The target is the energy transducer TonB from Balneatrix alpica.

Target sequence: QAQAQAQAQAQAQAQAQAQAQAQAQAQAQQSASANRRASSILQAPRYVLGSAANPHPPYPERARRQGWQGQVVLGVWVNSNGEVVDIAVQQSSGYALLDRSALSTLKRWQFKPSGLARQHLPIRIEFRLDQ

Starting nanobody, numbered sequentially along the chain: QVQLQESGGGLVQAGGSLRLSCAASGQIIFISRIGWFRQAPGKEREFVALIKLYLDRTYYADSVQGRFTISRDNAETTVYLQMNSLKPEDTAVYYCAAATAGPDRRASEYQYWGQGTQVTVSS

All structures and binding effects here come from computation, not from measurement.

Round 1 makes one change to the binder, phenylalanine 30 to isoleucine in CDR1, and the predicted outcome is a decline in binding. Phe30 lies against the target's Val89 and Gln90, whereas Ile30 only grazes Ala88 and Val89. The shorter, branched side chain probably cannot cover the surface that the ring does. The starting design remains the template.

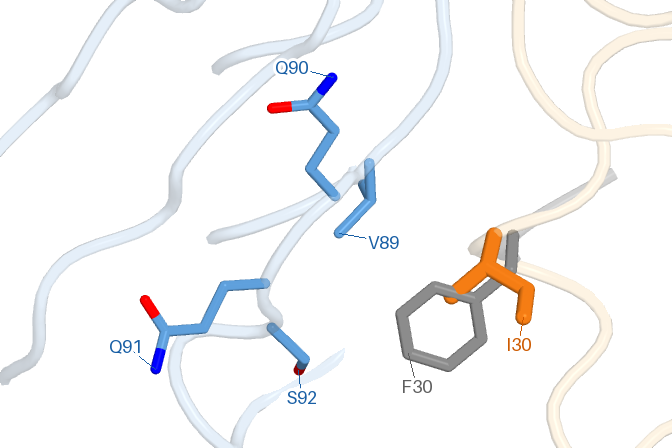
Phenylalanine 30 to isoleucine near target Val89, Gln90 and Ser92, with the old side chain gray, the new one orange and target residues blue. Throughout, dashed lines are the polar contacts of just the one model drawn; the discussion ignores those that don't recur across predictions.

In round 2, tyrosine 54 to arginine in CDR2 is predicted to reduce affinity compared with the template. Arg54 keeps the contacts with target Ile87 and Leu103 and the backbone hydrogen bond to Lys107, but loses Ala88. The binder's Pro103 also stops resting on target Trp77 and Arg118. A flexible, charged side chain seems a poor substitute for a ring on this largely hydrophobic patch.

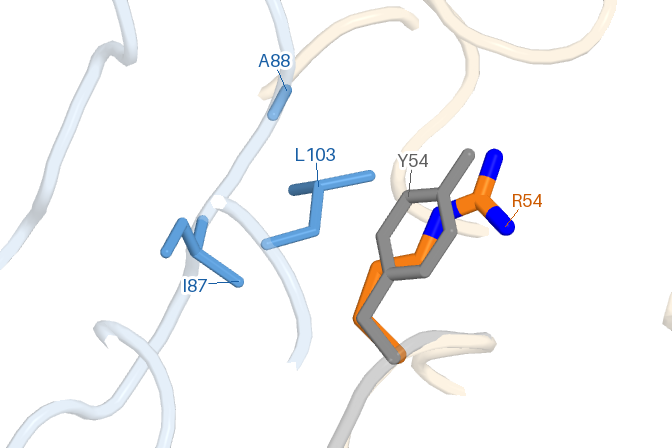
Tyrosine 54 to arginine, beside target Ile87, Ala88 and Leu103.

Round 3 pairs phenylalanine 30 to valine with proline 103 to methionine in CDR3, and in this model the nanobody appears worse at binding. Val30 hardly reaches target Val89. Met103 sits against target Asp86 and Arg118, without proline's Trp77 contact or its backbone hydrogen bond to Arg118. The binder moves, and its Ser32 and Arg33 lose their bonds to target Asp86 while its Lys52 gains a salt bridge there. The blame cannot be divided between the mutations, and neither is kept.

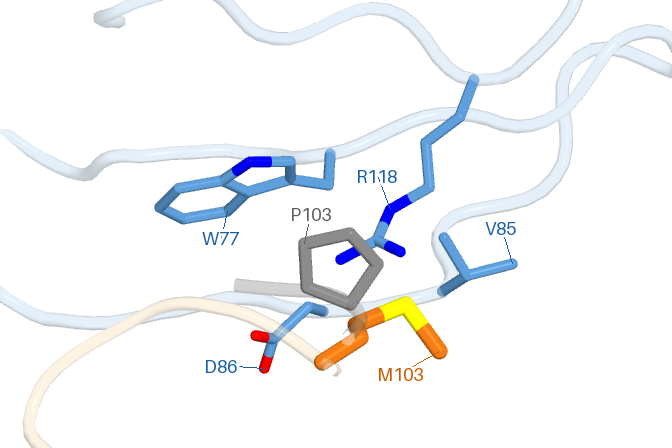
Proline 103 to methionine, with target Trp77, Asp86 and Arg118.

Taken on its own in round 4, tyrosine 54 to tryptophan appears to favor binding in the model. Trp54 has the same target partners as tyrosine: Ile87, Ala88, Leu103 and, through the backbone, Lys107. The larger indole may simply cover them better. Elsewhere, binder Ile29 gains a backbone-to-backbone hydrogen bond with target Val89, and binder Lys52 is no longer close to the like charge of target Arg118. Trp54 joins the template.

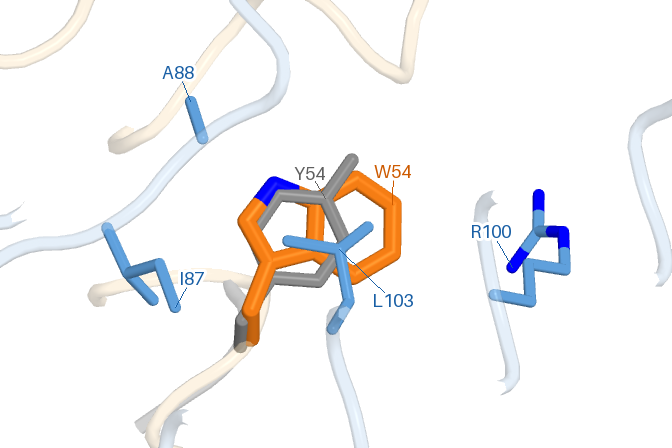
Tyrosine 54 to tryptophan, among target Ile87, Ala88, Arg100 and Leu103.

Round 5 makes two changes, arginine 57 to serine in CDR2 and glycine 102 to phenylalanine in CDR3, and the computed outcome is an improvement. Arg57 hydrogen-bonds to the backbone of target Val84, while Ser57 has no lasting contact. Gly102 offers only a backbone hydrogen bond to target Asp86, but Phe102 spreads across Gly75, Trp77, Asp86, Ile87 and Ala88 on two target strands. As the binder resettles, its Phe30 trades target Gln90 for Ser92. The added coverage at 102 is a plausible source of the gain, though this round does not isolate it. Both mutations enter the template.

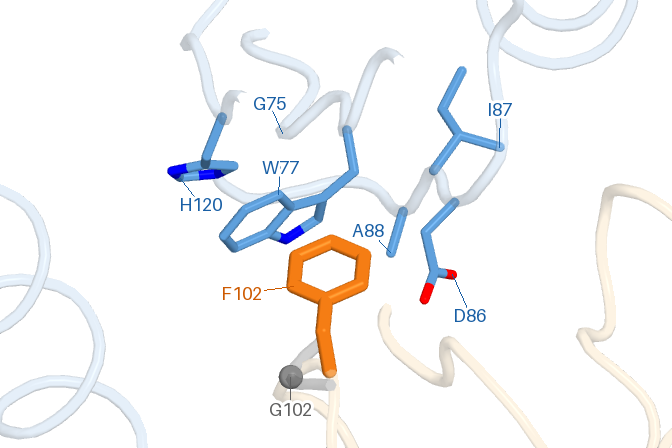
Glycine 102 to phenylalanine near target Gly75, Trp77 and Asp86, with the old binder laid onto the new pose.

In round 6, phenylalanine 102 to arginine is expected to lower affinity relative to the new template. Arg102 finds no stable partner, so all of the ring's packing disappears. The binder shifts, and its Lys52 loses a salt bridge with target Asp86. This suggests that covering the strand surface matters, and Phe102 stays.

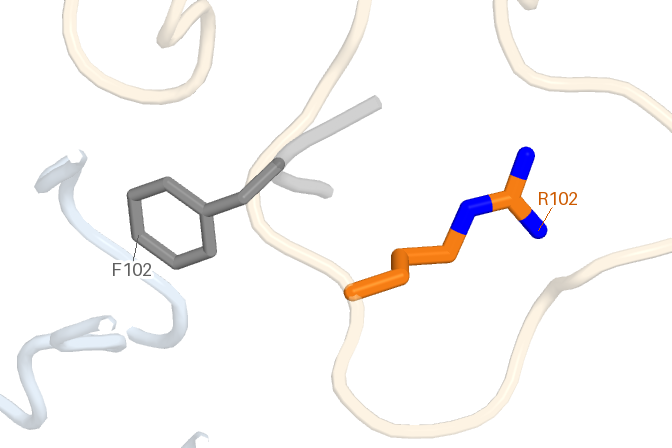
Phenylalanine 102 to arginine, with the old binder laid onto the new pose and no target residue near enough to draw.

Round 7 tries tryptophan 54 to methionine, which in this model leaves the nanobody far worse at binding. In the current template, Trp54 touches target Ile87, Ala88, Arg100 and Leu103. Met54 retains Ile87, Leu103 and the backbone bond to Lys107 but gives up Ala88 and Arg100, and binder Leu55 slips off Ile87. Being hydrophobic is apparently not enough here without a broad, rigid face.

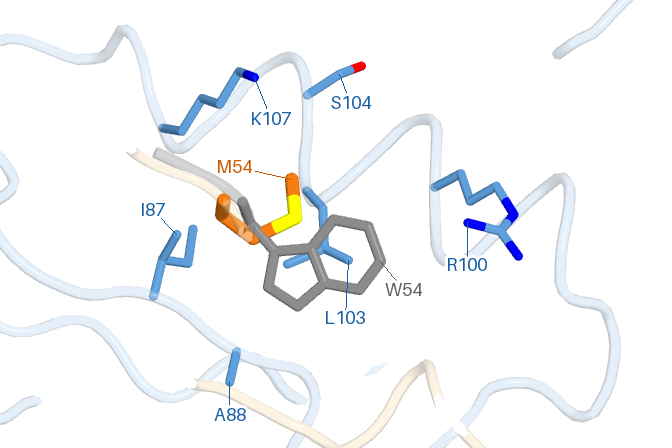
Tryptophan 54 to methionine, with target Ile87, Ala88, Arg100, Leu103 and Lys107.

On its own in round 8, the reversion of tryptophan 54 to tyrosine is predicted to disfavor binding. Tyr54 also misses target Ala88 and Arg100, and in the altered pose binder Ile29 comes away from target Val89 and Leu103. The penalty is smaller than methionine's, consistent with a smaller ring doing part of the indole's job. Trp54 stays.

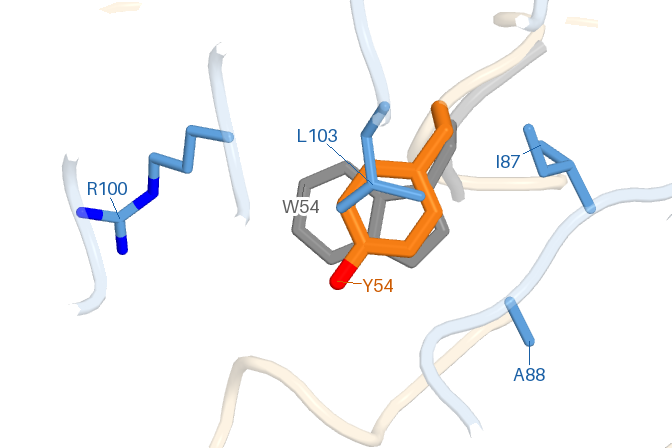
Tryptophan 54 to tyrosine, beside target Ile87, Ala88, Arg100 and Leu103.

Round 9 changes serine 32 to glycine in CDR1 and phenylalanine 102 to tyrosine, and the predicted result is a steep decline. Binder position 32 only brushes target Ile87 and Ala88 either way. Tyr102 meets target Trp77 and Arg118 but leaves Gly75, Asp86, Ile87 and Ala88, and the salt bridge from binder Lys52 to Asp86 breaks. The hydroxyl may not fit where phenylalanine sits, but glycine could also loosen CDR1, so the cause is unresolved. Both are dropped.

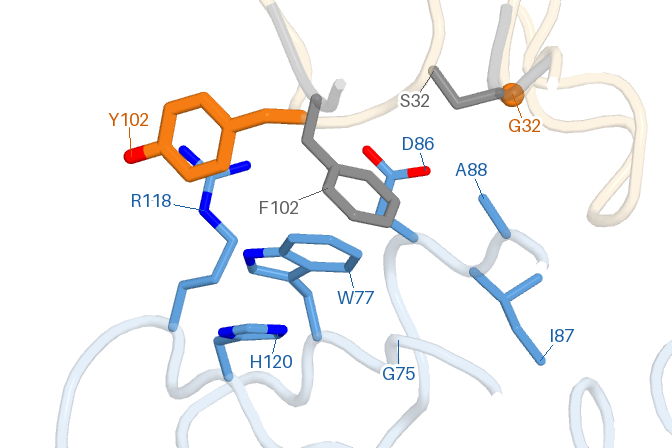
Phenylalanine 102 to tyrosine and serine 32 to glycine, with target Trp77, Asp86, Ala88 and Arg118.

In round 10, tryptophan 54 to arginine plus phenylalanine 102 to glycine is predicted to reduce affinity greatly. Arg54 loses target Ala88 and Arg100, while Gly102, having no side chain, merely skims target Trp77, Asp86 and Arg118. Binder Lys52 also lets go of Asp86. A new contact between binder Ala101 and target Trp77 evidently cannot make up for removing both rings.

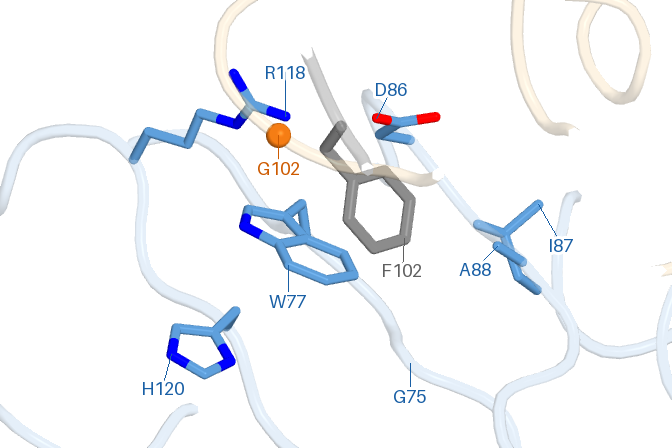
Phenylalanine 102 to glycine, near target Gly75, Trp77, Asp86 and Arg118.

Round 11 combines arginine 33 to alanine in CDR1 with tryptophan 54 to tyrosine, and the modelled nanobody appears to bind less well. Ala33 cannot form arginine's salt bridge with target Asp86, and Tyr54 again lacks the Ala88 and Arg100 contacts. Binder Lys52 also loses its hydrogen bond to the backbone of target Val85. Since Tyr54 alone is already unfavorable, the cost of losing Arg33 remains uncertain. The template is unchanged.

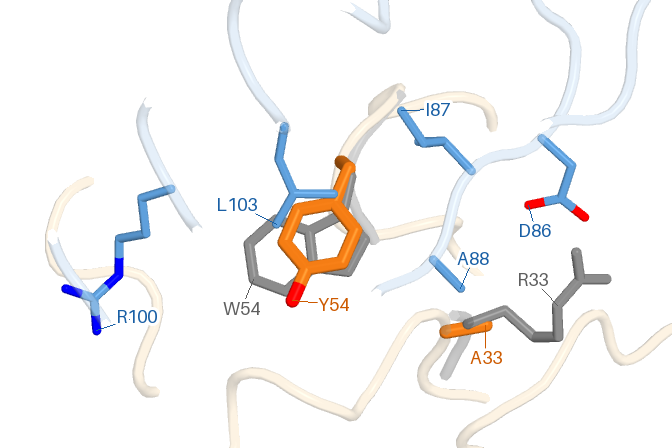
Tryptophan 54 to tyrosine and arginine 33 to alanine, with target Asp86, Ile87, Arg100 and Leu103.

Taken alone in round 12, tryptophan 54 to arginine appears to disfavor binding strongly in the model. Arg54 no longer packs against target Ala88 or Arg100, and it brings its positive charge close to the latter. Binder Ile29 loses target Leu103, and binder Phe102 loses target Gly75. Repulsion may contribute, but neutral methionine also fares badly, so loss of the indole is the likelier common cause.

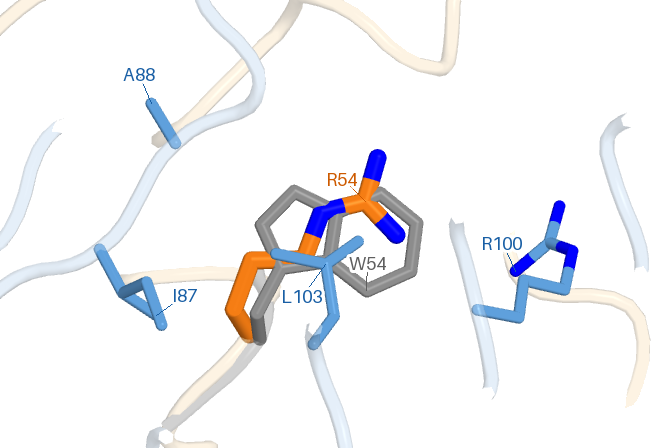
Tryptophan 54 to arginine, among target Ile87, Ala88, Arg100 and Leu103.

Round 13 changes phenylalanine 30 to tyrosine, and the outcome for predicted binding is an improvement. Phe30 rests on target Val89 and Ser92. Tyr30 keeps Val89, adds packing against Asp99, and hydrogen-bonds to both Ser92 and Asp99. The binder also shifts against the target helix, with its Ile29 leaving Val89 for Ala96 and Arg100 and its Trp54 reaching Ser104. The hydroxyl probably pays off because polar partners lie just beyond the ring. Tyr30 joins the template.

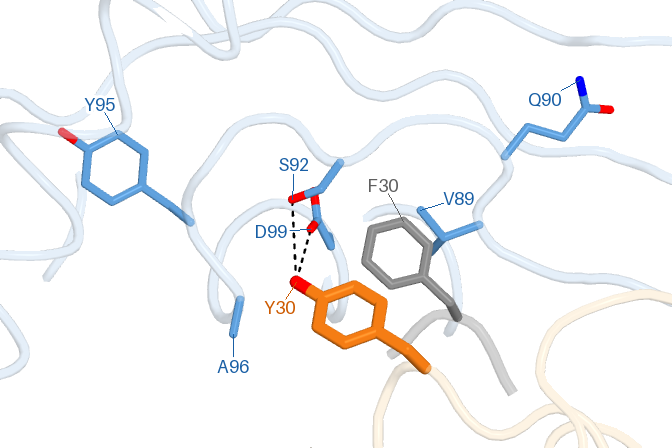
Phenylalanine 30 to tyrosine, with target Val89, Ser92, Ala96 and Asp99.

In round 14, phenylalanine 102 to methionine is predicted to leave affinity about the same. Met102 touches the same target residues as the ring: Gly75, Trp77, Asp86, Ile87 and Ala88. Unlike binder position 54, this one seems to need nonpolar bulk that fits, aromatic or not. With no clear gain, the template keeps Phe102.

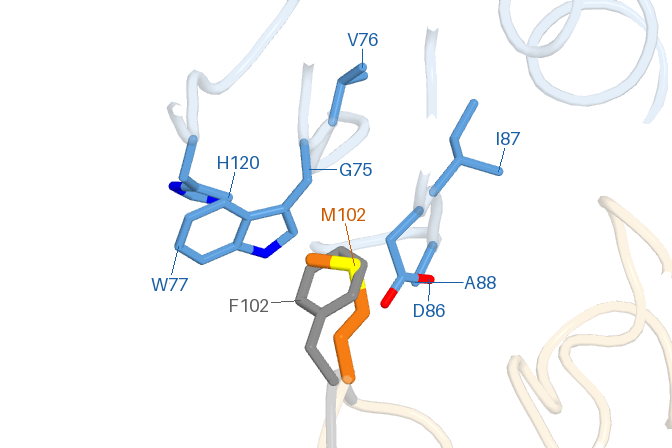
Phenylalanine 102 to methionine, beside target Gly75, Trp77, Asp86, Ile87 and Ala88.

Round 15 pairs tryptophan 54 to tyrosine with phenylalanine 102 to arginine, which in this model leaves the nanobody much worse at binding. Tyr54 loses target Ser104. Arg102 now touches target Trp77 and forms a salt bridge with Asp86, but it gives up Gly75, Ile87 and Ala88 and lies near the positive Arg118. Each mutation is unfavorable alone on an earlier template, and the new salt bridge does not rescue the pair.

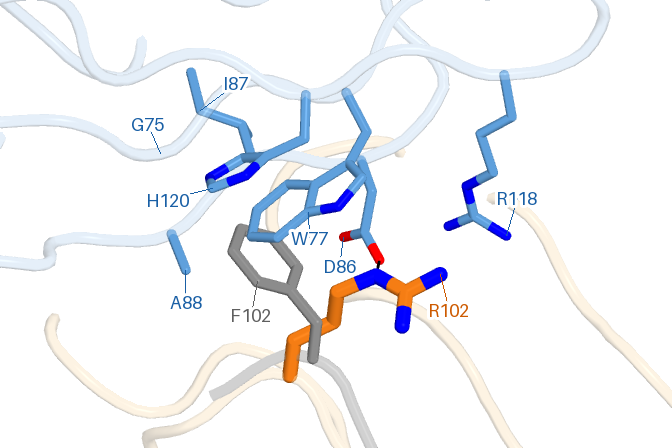
Phenylalanine 102 to arginine, with target Trp77, Asp86 and Arg118.

The best design is the template from round 13, carrying Tyr30, Trp54, Ser57 and Phe102. It is predicted to bind far better than the starting nanobody, and its interface is modelled with confidence.

Final sequence: QVQLQESGGGLVQAGGSLRLSCAASGQIIYISRIGWFRQAPGKEREFVALIKLWLDSTYYADSVQGRFTISRDNAETTVYLQMNSLKPEDTAVYYCAAATAFPDRRASEYQYWGQGTQVTVSS

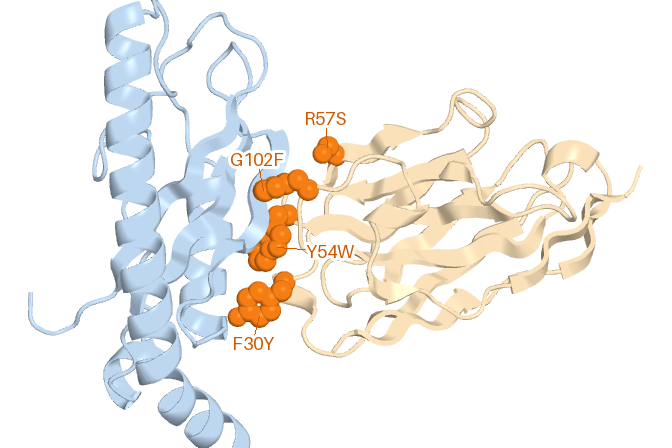
The whole final complex, with the target pale blue, the binder pale orange and side chains that differ from the start as orange spheres.

For this target, the predictions favor three well-fitted side chains, one from each binder CDR. Position 54 does best with tryptophan, spanning target Ile87 on a strand and Leu103 on the helix. Position 102 suits phenylalanine or methionine, covering the strand surface around target Gly75, Trp77 and Ala88. Position 30 favors tyrosine, which lies on target Val89 and hydrogen-bonds to Ser92 and Asp99.

Around them, binder Ile29 and Leu55 add nonpolar packing, and binder Arg33 and Lys52 pair with target Asp86, although none of these is tested alone. The predictions argue against small branched residues at 30, tyrosine or methionine in place of Trp54, and arginine at either 54 or 102. Glycine and tyrosine at 102 also look risky, though that evidence comes only from paired mutations.